# What makes a nanobody fit inositol monophosphatase?

A phenylalanine on one strand of the target meets both the framework and the CDR2 loop of the starting nanobody. The target is an inositol monophosphatase from Sphingomonadaceae, possibly just one domain of it. Every structure and binding outcome here is a computed prediction, with no laboratory measurement behind it.

Target sequence: MSKIHLVFGGRVKDPRGLDFEDLGQIDVVGFFADYKAAEKAWRGAAQRTVDDAEMKYVVVHLHKLLEPELG

Starting nanobody: QVQLQESGGGSVQAGGSLTLSCAASGYLENFLLMGWFRQAPGKENEGVAAIVPASGRATYADSVKGRFTISRDNAKDTVYLRMNSLKPEDTAIYYCASLYIDPRRDAVIYYWGQGTQVTVSS

Predicted structure:
Amino acid sequence: MSKIHLVFGGRVKDPRGLDFEDLGQIDVVGFFADYKAAEKAWRGAAQRTVDDAEMKYVVVHLHKLLEPELG
Amino acid sequence: QVQLQESGGGSVQAGGSLTLSCAASGYLENFLLMGWFRQAPGKENEGVAAIVPASGRATYADSVKGRFTISRDNAKDTVYLRMNSLKPEDTAIYYCASLYIDPRRDAVIYYWGQGTQVTVSS
Repeated sequence: MSKIHLVFGGRVKDPRGLDFEDLGQIDVVGFFADYKAAEKAWRGAAQRTVDDAEMKYVVVHLHKLLEPELG
Repeated sequence: QVQLQESGGGSVQAGGSLTLSCAASGYLENFLLMGWFRQAPGKENEGVAAIVPASGRATYADSVKGRFTISRDNAKDTVYLRMNSLKPEDTAIYYCASLYIDPRRDAVIYYWGQGTQVTVSS
């Protein structure tokens, strides 16, 4: 079973959503096969931007790029 | 609806180079991210590289850092993956994918192509 976790972030106008203010400022952190590694990277990025309350980091799961997950 | 067309795959000897292209049917700079993913026979899907089309900022899997370069041409709505110093382990089907945010659904939406085969002989 293949799982890809992508971590990225950027400034959002509303912290409750995904309306990124400027796509030119998206911080693409990386790909991770393990959710724990992705979570660690996500938390590290959040710590680096702790002084900017409008910065939001997310983990996106790309488990089914080409095929549905079986299970 | 976004359509993605990969091209540039083929067979090369180890140490060789290939450049993959992914032409998108929409304006590239409106996407959150574009990326390349690959799957070798009997292996899990693996992220290879991603780029933010609006800025050109990129990230790479550790296994390809220093060998592969992702780039984009927003005027042509096309993303490229230049692969140098190819190894037999790079043999896989390479897929282009695009991600964007649908603000009305507050969700990440992704599209992917049909893939292009890369084969590296030792």

Residues are numbered sequentially along each chain, without an antibody numbering scheme. Mutations are always in the nanobody. Each variant is compared with its parent, the best design up to that point.

## 1. What happens with isoleucine in place of Leu28, glycine in place of Ala54, glutamate in place of Ala107 and proline in place of Tyr110?

The variant ranks worse, and the starting design remains the parent. In CDR3, Tyr110 hydrogen-bonds to the backbone of target His61 and rests against target Leu62. Proline cannot donate that bond and meets target Leu65 instead. In CDR2, Gly54 gives up alanine's contact with target Leu23, so lost packing in either loop may contribute.

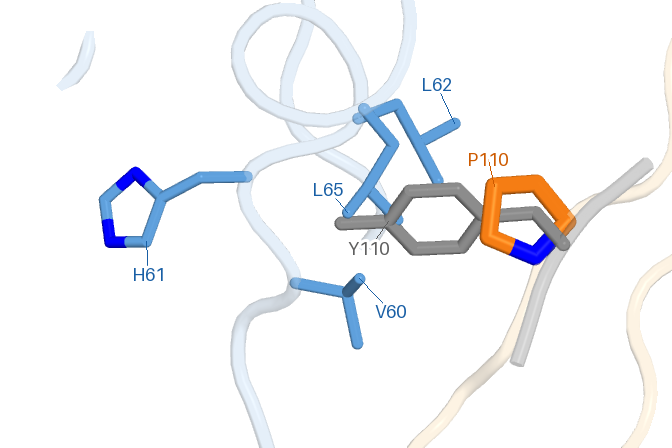
Proline in place of Tyr110 near target His61, Leu62 and Leu65, with the old side chain gray, the new one orange and target residues blue. In every panel, a dashed line is a polar contact in that particular model; a bond that most other predictions lack is treated as absent in the text.

## 2. How does the design fare with serine in place of Ala107 and valine in place of Tyr110?

This pair is predicted to improve binding and becomes the parent. Val110 keeps the contact with target Leu62 without tyrosine's hydrogen bond, while Ser107, like alanine, only grazes target Leu18. A compact nonpolar group seems sufficient beside Leu62, though either mutation could supply the gain.

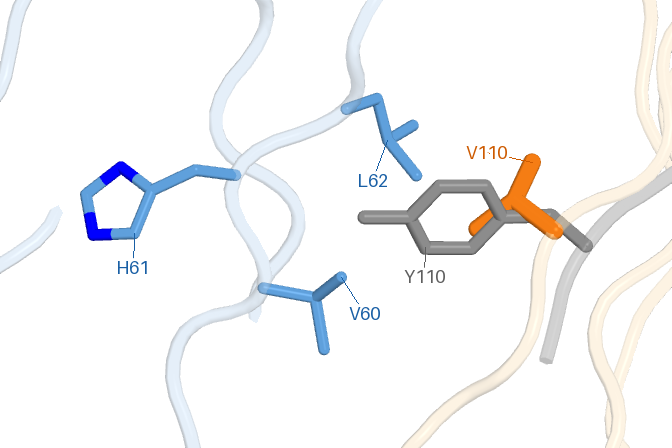
Valine in place of Tyr110, with target Val60, His61 and Leu62.

## 3. What about isoleucine in place of Val52, glycine in place of Ala54, proline in place of Asp106 and tyrosine in place of Val110?

The variant ranks far worse and is dropped. In the parent, these positions touch target Ile26 and Val28, Leu23, Gly17 and Leu62, respectively. The variant has no reliable modelled arrangement on the target, so contacts cannot explain the result.

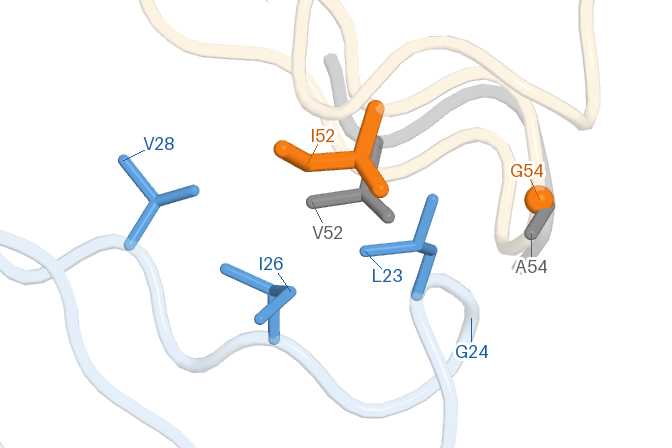
Isoleucine in place of Val52 and glycine in place of Ala54, with target Leu23, Gly24, Ile26 and Val28.

## 4. What follows from methionine in place of Leu32 and tryptophan in place of Ala50?

The predicted effect is negative, and the parent stays. In CDR1, Met32 preserves leucine's contacts with target Phe8 and Ile26. In CDR2, Trp50 keeps target Phe31 and also reaches Val28, but the binder's Leu33 loses target Phe8 and its Val52 loses target Val28. The large ring may displace its neighbours.

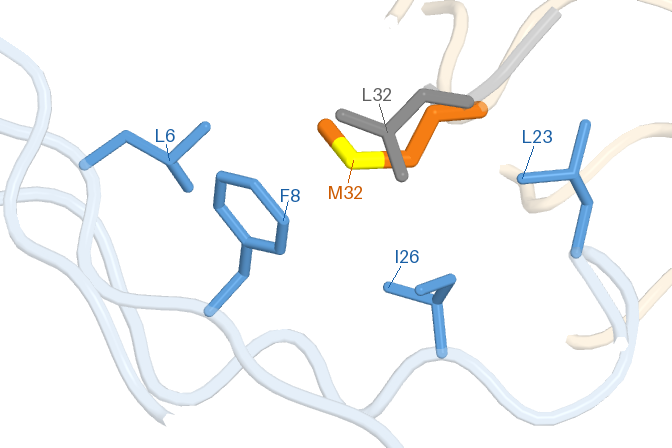
Methionine in place of Leu32, with target Leu6, Phe8, Leu23 and Ile26.

## 5. What is the effect of histidine in place of Phe31, leucine in place of Val52, threonine in place of Pro103 and asparagine in place of Asp106?

Together they are expected to enhance affinity, and all are carried forward. Asn106 still touches target Gly17 and adds a hydrogen bond to the backbone of target Leu18. Its neutral amide may suit a loop that holds the acidic Asp19. Leu52 retains target Ile26 and Val28, while His31 and Thr103 touch the target only lightly. No mutation can be credited alone.

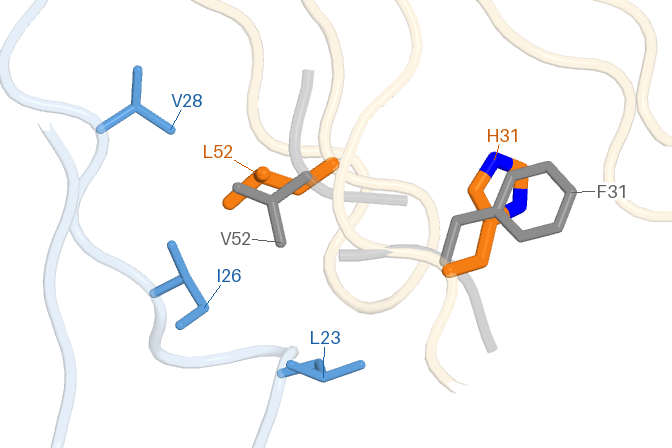
Leucine in place of Val52 and histidine in place of the binder's Phe31, with target Leu23, Ile26 and Val28.

## 6. What comes of threonine in place of Leu32, isoleucine in place of Leu99 and valine in place of Ile101?

This variant is predicted to bind worse and is set aside. Leu32 lies against target Phe8 and Ile26, which the shorter, polar threonine merely brushes, a plausible cost. In CDR3, position 99 moves from target Leu62 to Leu6 and Phe8, while Val101 keeps target Phe8, Leu18 and Phe20.

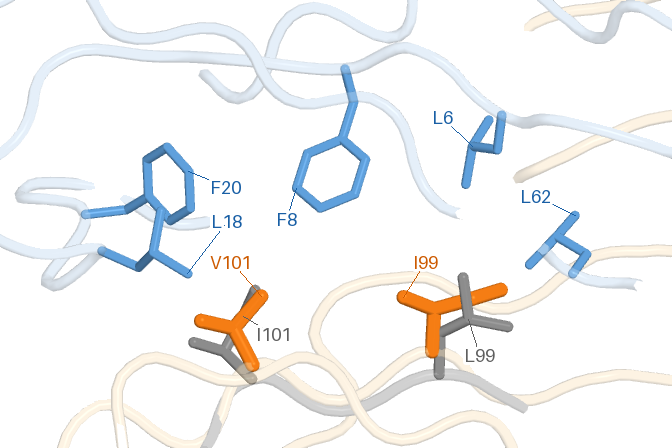
Valine in place of Ile101 and isoleucine in place of Leu99, with target Leu6, Phe8, Leu18, Phe20 and Leu62.

## 7. How about tryptophan in place of Asn30, tryptophan in place of Leu32 and isoleucine in place of Leu52?

The combination ranks far worse, leaving the parent unchanged. Trp30 finds no lasting partner. Trp32 adds target Leu23 to its contacts and Ile52 adds target Gly24, but the binder's Ala54 loses Leu23 and its Leu33 loses target Phe31. The extra bulk may disturb the existing fit.

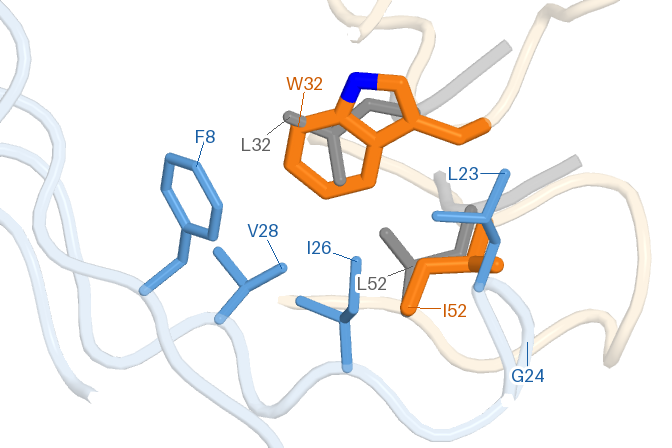
Tryptophan in place of Leu32 and isoleucine in place of Leu52, with target Phe8, Leu23, Ile26 and Val28.

## 8. What do glutamate in place of Ile101, glutamate in place of Asn106 and phenylalanine in place of Val108 do?

They are predicted to impair binding severely and are not kept. Ile101 sits among target Phe8, Leu18 and Phe20. Glutamate keeps Phe20 and forms backbone hydrogen bonds, but brings negative charge close to target Asp19, which probably repels it. Glu106 loses the bond to target Leu18, Phe108 spreads into isoleucine's former patch, and the nanobody shifts on the target.

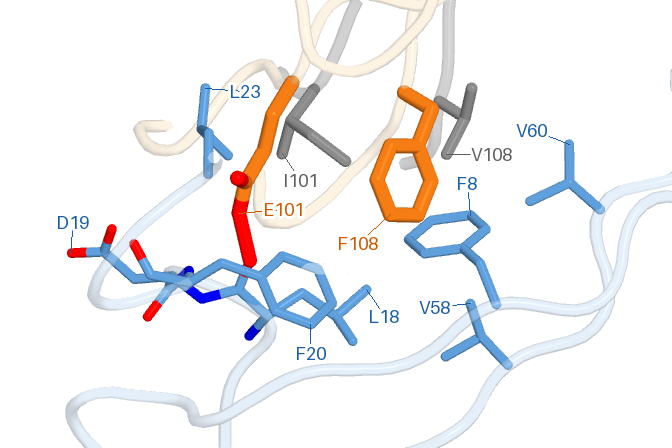
Glutamate in place of Ile101 and phenylalanine in place of Val108, with target Phe8, Leu18, Asp19, Phe20 and Val60.

## 9. What results from arginine in place of Ala54, glycine in place of Arg57, glutamate in place of Thr59 and tyrosine in place of Ile101?

The variant ranks far worse and is discarded. The parent's CDR2 residues touch target Leu23 and Val28 and hydrogen-bond to the backbone of target Ile26, while Ile101 covers the patch around target Phe20. The variant cannot be placed with confidence, so the cause remains open.

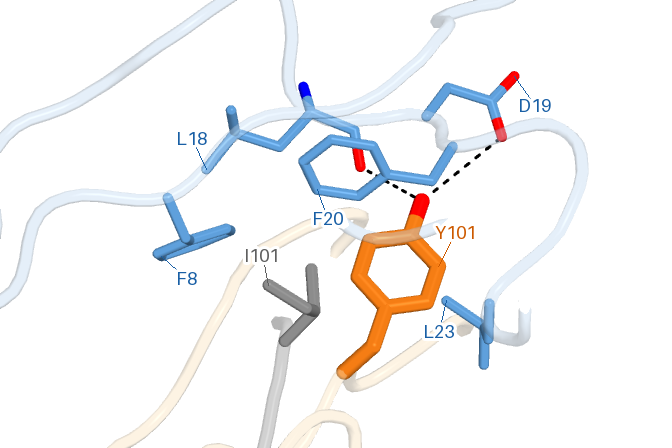
Tyrosine in place of Ile101, with target Phe8, Leu18, Asp19 and Phe20.

## 10. What happens with isoleucine in place of Leu52, lysine in place of Arg57, valine in place of Thr103 and phenylalanine in place of Asn106?

These mutations are expected to reduce affinity, so the parent stands. Lys57 loses arginine's hydrogen bond to the backbone of target Ile26, and Phe106 cannot make asparagine's bond to target Leu18. Ile52 keeps the same partners and Val103 settles against target Asp19, apparently without making up for those losses.

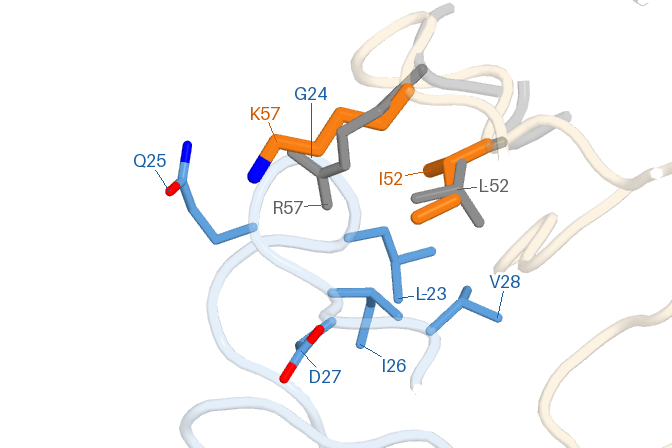
Isoleucine in place of Leu52 and lysine in place of Arg57, with target Gln25, Ile26 and Val28.

## 11. How do phenylalanine in place of Leu32 and aspartate in place of Asn106 fare?

The pair ranks worse and is not adopted. Asp106 retains target Gly17 and the backbone bond to Leu18, but adds charge. Phe32 keeps target Phe8 and Ile26 and reaches Leu23, which the binder's Ala54 loses. The same exchange accompanies tryptophan at position 32, hinting that rings crowd this spot.

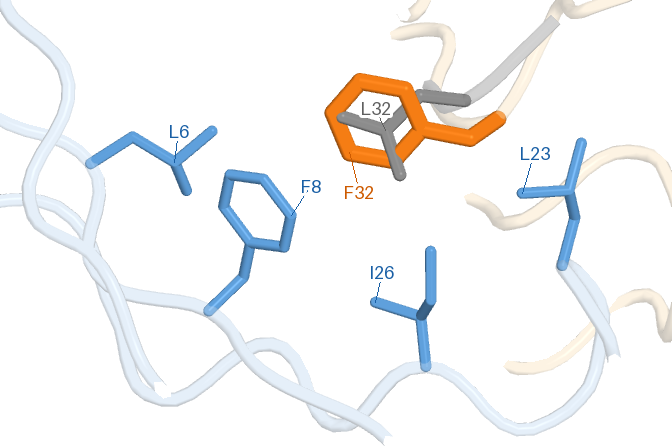
Phenylalanine in place of Leu32, with target Leu6, Phe8, Leu23 and Ile26.

## 12. What about aspartate in place of Asn106, alanine in place of Ser107 and tyrosine in place of Val110?

Restoring these starting residues has a strongly negative predicted effect, and the parent stays. Tyr110 regains its hydrogen bond to target His61, the other two positions keep their contacts, and framework Glu44 loses target Ala33. The contacts do little to explain so large a drop.

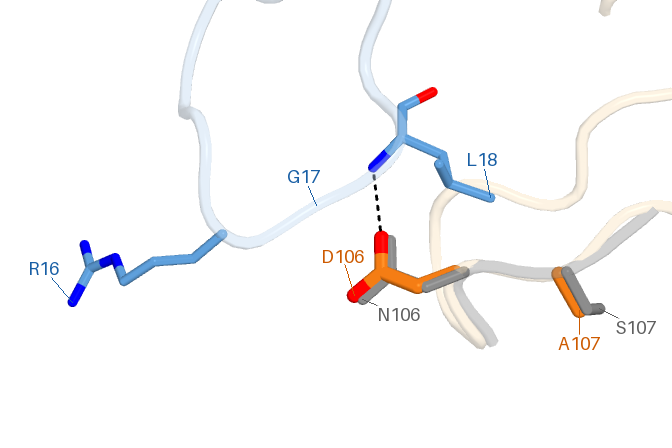
Aspartate in place of Asn106 and alanine in place of Ser107, with target Arg16, Gly17 and Leu18.

## 13. What follows from phenylalanine in place of Leu52, alanine in place of Ser55, serine in place of Thr59 and phenylalanine in place of Ser107?

The variant is predicted to bind far worse and is dropped. Phe52 extends to target Phe31, but Ser59 lets go of target Val28 and the binder's Leu32 loses target Ile26. Positions 55 and 107 keep their partners. Packing around CDR2 may be upset.

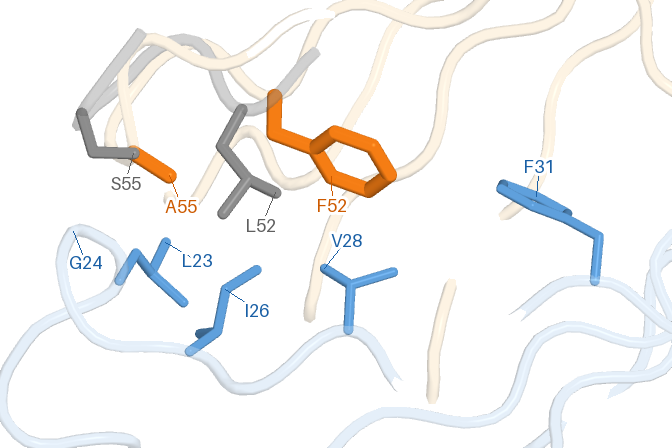
Phenylalanine in place of Leu52 and alanine in place of Ser55, with target Gly24, Ile26, Val28 and Phe31.

## 14. What is the effect of serine in place of Ala54, isoleucine in place of Leu99 and lysine in place of Thr103?

The variant ranks better and becomes the parent. Where threonine only skims the target's loop, Lys103 forms a salt bridge with target Asp19. Ile99 keeps target Leu62, and Ser54 touches target Leu23 more lightly than alanine does. The charge pairing is a plausible source of the gain, though it is not tested alone.

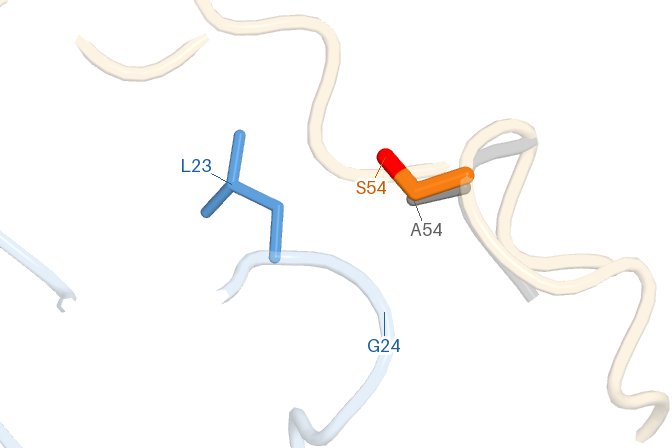
Serine in place of Ala54, with target Leu23 and Gly24.

## 15. What comes of leucine in place of Ala50 and lysine in place of Ser54?

They are expected to reduce affinity sharply and are not kept. Lys54 lies against target Gly24 with no salt bridge. Leu50 still touches target Phe31, but the binder's Leu33 and Phe37 both lose that ring. As with tryptophan, a larger residue at position 50 may push its neighbours aside.

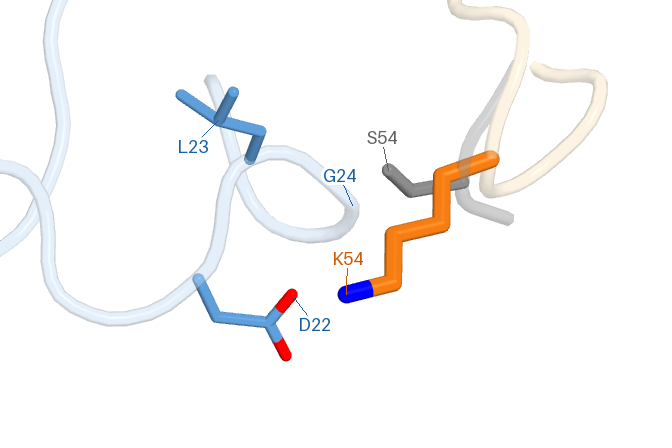
Lysine in place of Ser54, with target Asp22, Leu23 and Gly24.

## 16. How about methionine in place of Ser54 and tryptophan in place of Ile99?

This pair ranks far worse, and the parent holds. Ser54 grazes target Leu23 and Gly24, and Ile99 rests on target Leu62. Both replacements are larger and might not fit, but no dependable model of the complex emerges to show it.

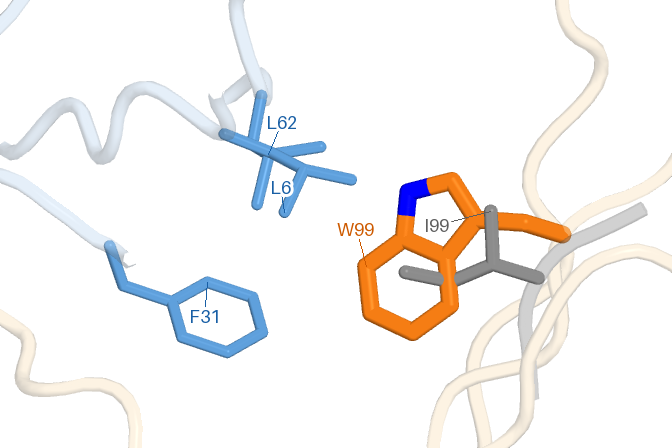
Tryptophan in place of Ile99, with target Leu6, Phe31 and Leu62.

## 17. What do glutamine in place of Arg57 and tryptophan in place of Asn106 do?

The predicted effect is strongly negative, so neither is retained. In this parent both positions touch the target only faintly, and Gln57 does no more. Trp106 presses against target Arg16 and Gly17, while the binder's Gln39 and Ser55 lose hydrogen bonds to target Ser2 and Gly24. The local gain may cost fit elsewhere.

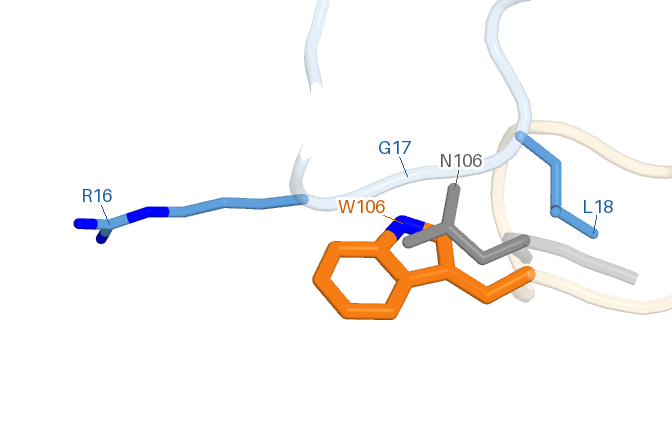
Tryptophan in place of Asn106, with target Arg16, Gly17 and Leu18.

## 18. What results from tryptophan in place of Thr59 and tyrosine in place of Ser107?

The variant ranks about the same, and the parent is kept. Threonine only brushes target Val28, whereas Trp59 covers target Val28, Gly30 and Phe31. Tyr107, like serine, hardly reaches target Leu18. There seems to be room for these rings, but no net predicted benefit.

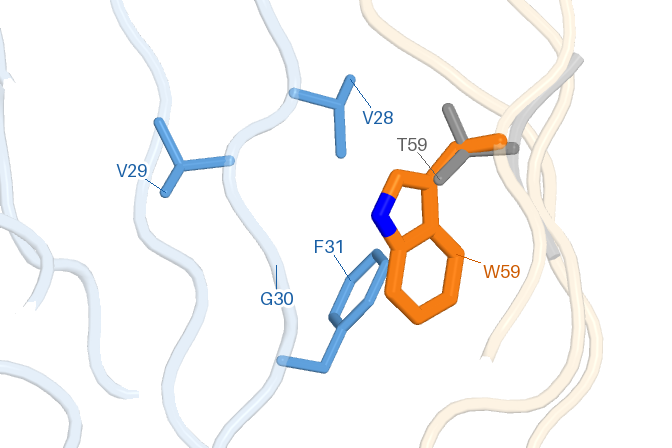
Tryptophan in place of Thr59, with target Val28, Gly30 and Phe31.

## What does this target want from a binder?

The best design is variant 14, which ranks far better than the start and has a confidently predicted interface.

Final nanobody: QVQLQESGGGSVQAGGSLTLSCAASGYLENHLLMGWFRQAPGKENEGVAAILPSSGRATYADSVKGRFTISRDNAKDTVYLRMNSLKPEDTAIYYCASIYIDKRRNSVIVYWGQGTQVTVSS

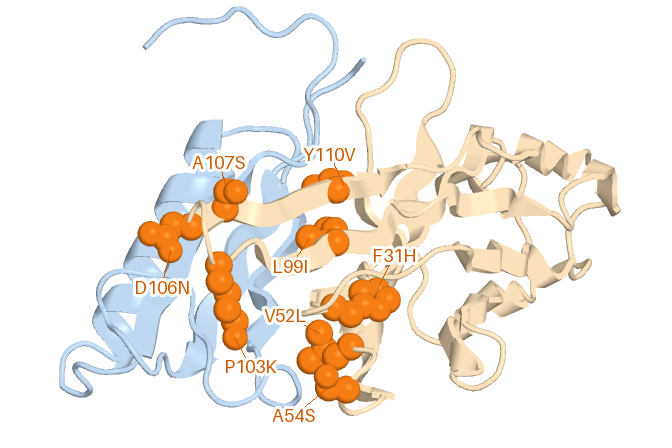
The final complex, with the target pale blue, the binder pale orange and side chains that differ from the start as orange spheres.

The predictions favor medium-sized aliphatic side chains over the target's nonpolar surface. The binder's Leu32, Ile101 and Val108 surround target Phe8, Leu52 meets target Ile26, and Ile99 and Val110 meet target Leu62. Leu33 and a small Ala50 share target Phe31 with framework Phe37, while framework Trp112 covers target Met1, Ile4 and Leu62.

Among polar residues, they favor a positive Lys103 facing target Asp19, a neutral Asn106 beside that loop, and small serines at 54 and 55 by target Gly24.

They disfavor negative charge near target Asp19, larger residues at binder positions 50 and 54, rings at 32, 52, 99 and 106, and a return to tyrosine at 110. Added contacts often come with losses elsewhere. Because every variant combines mutations, these preferences are inferences from groups of changes.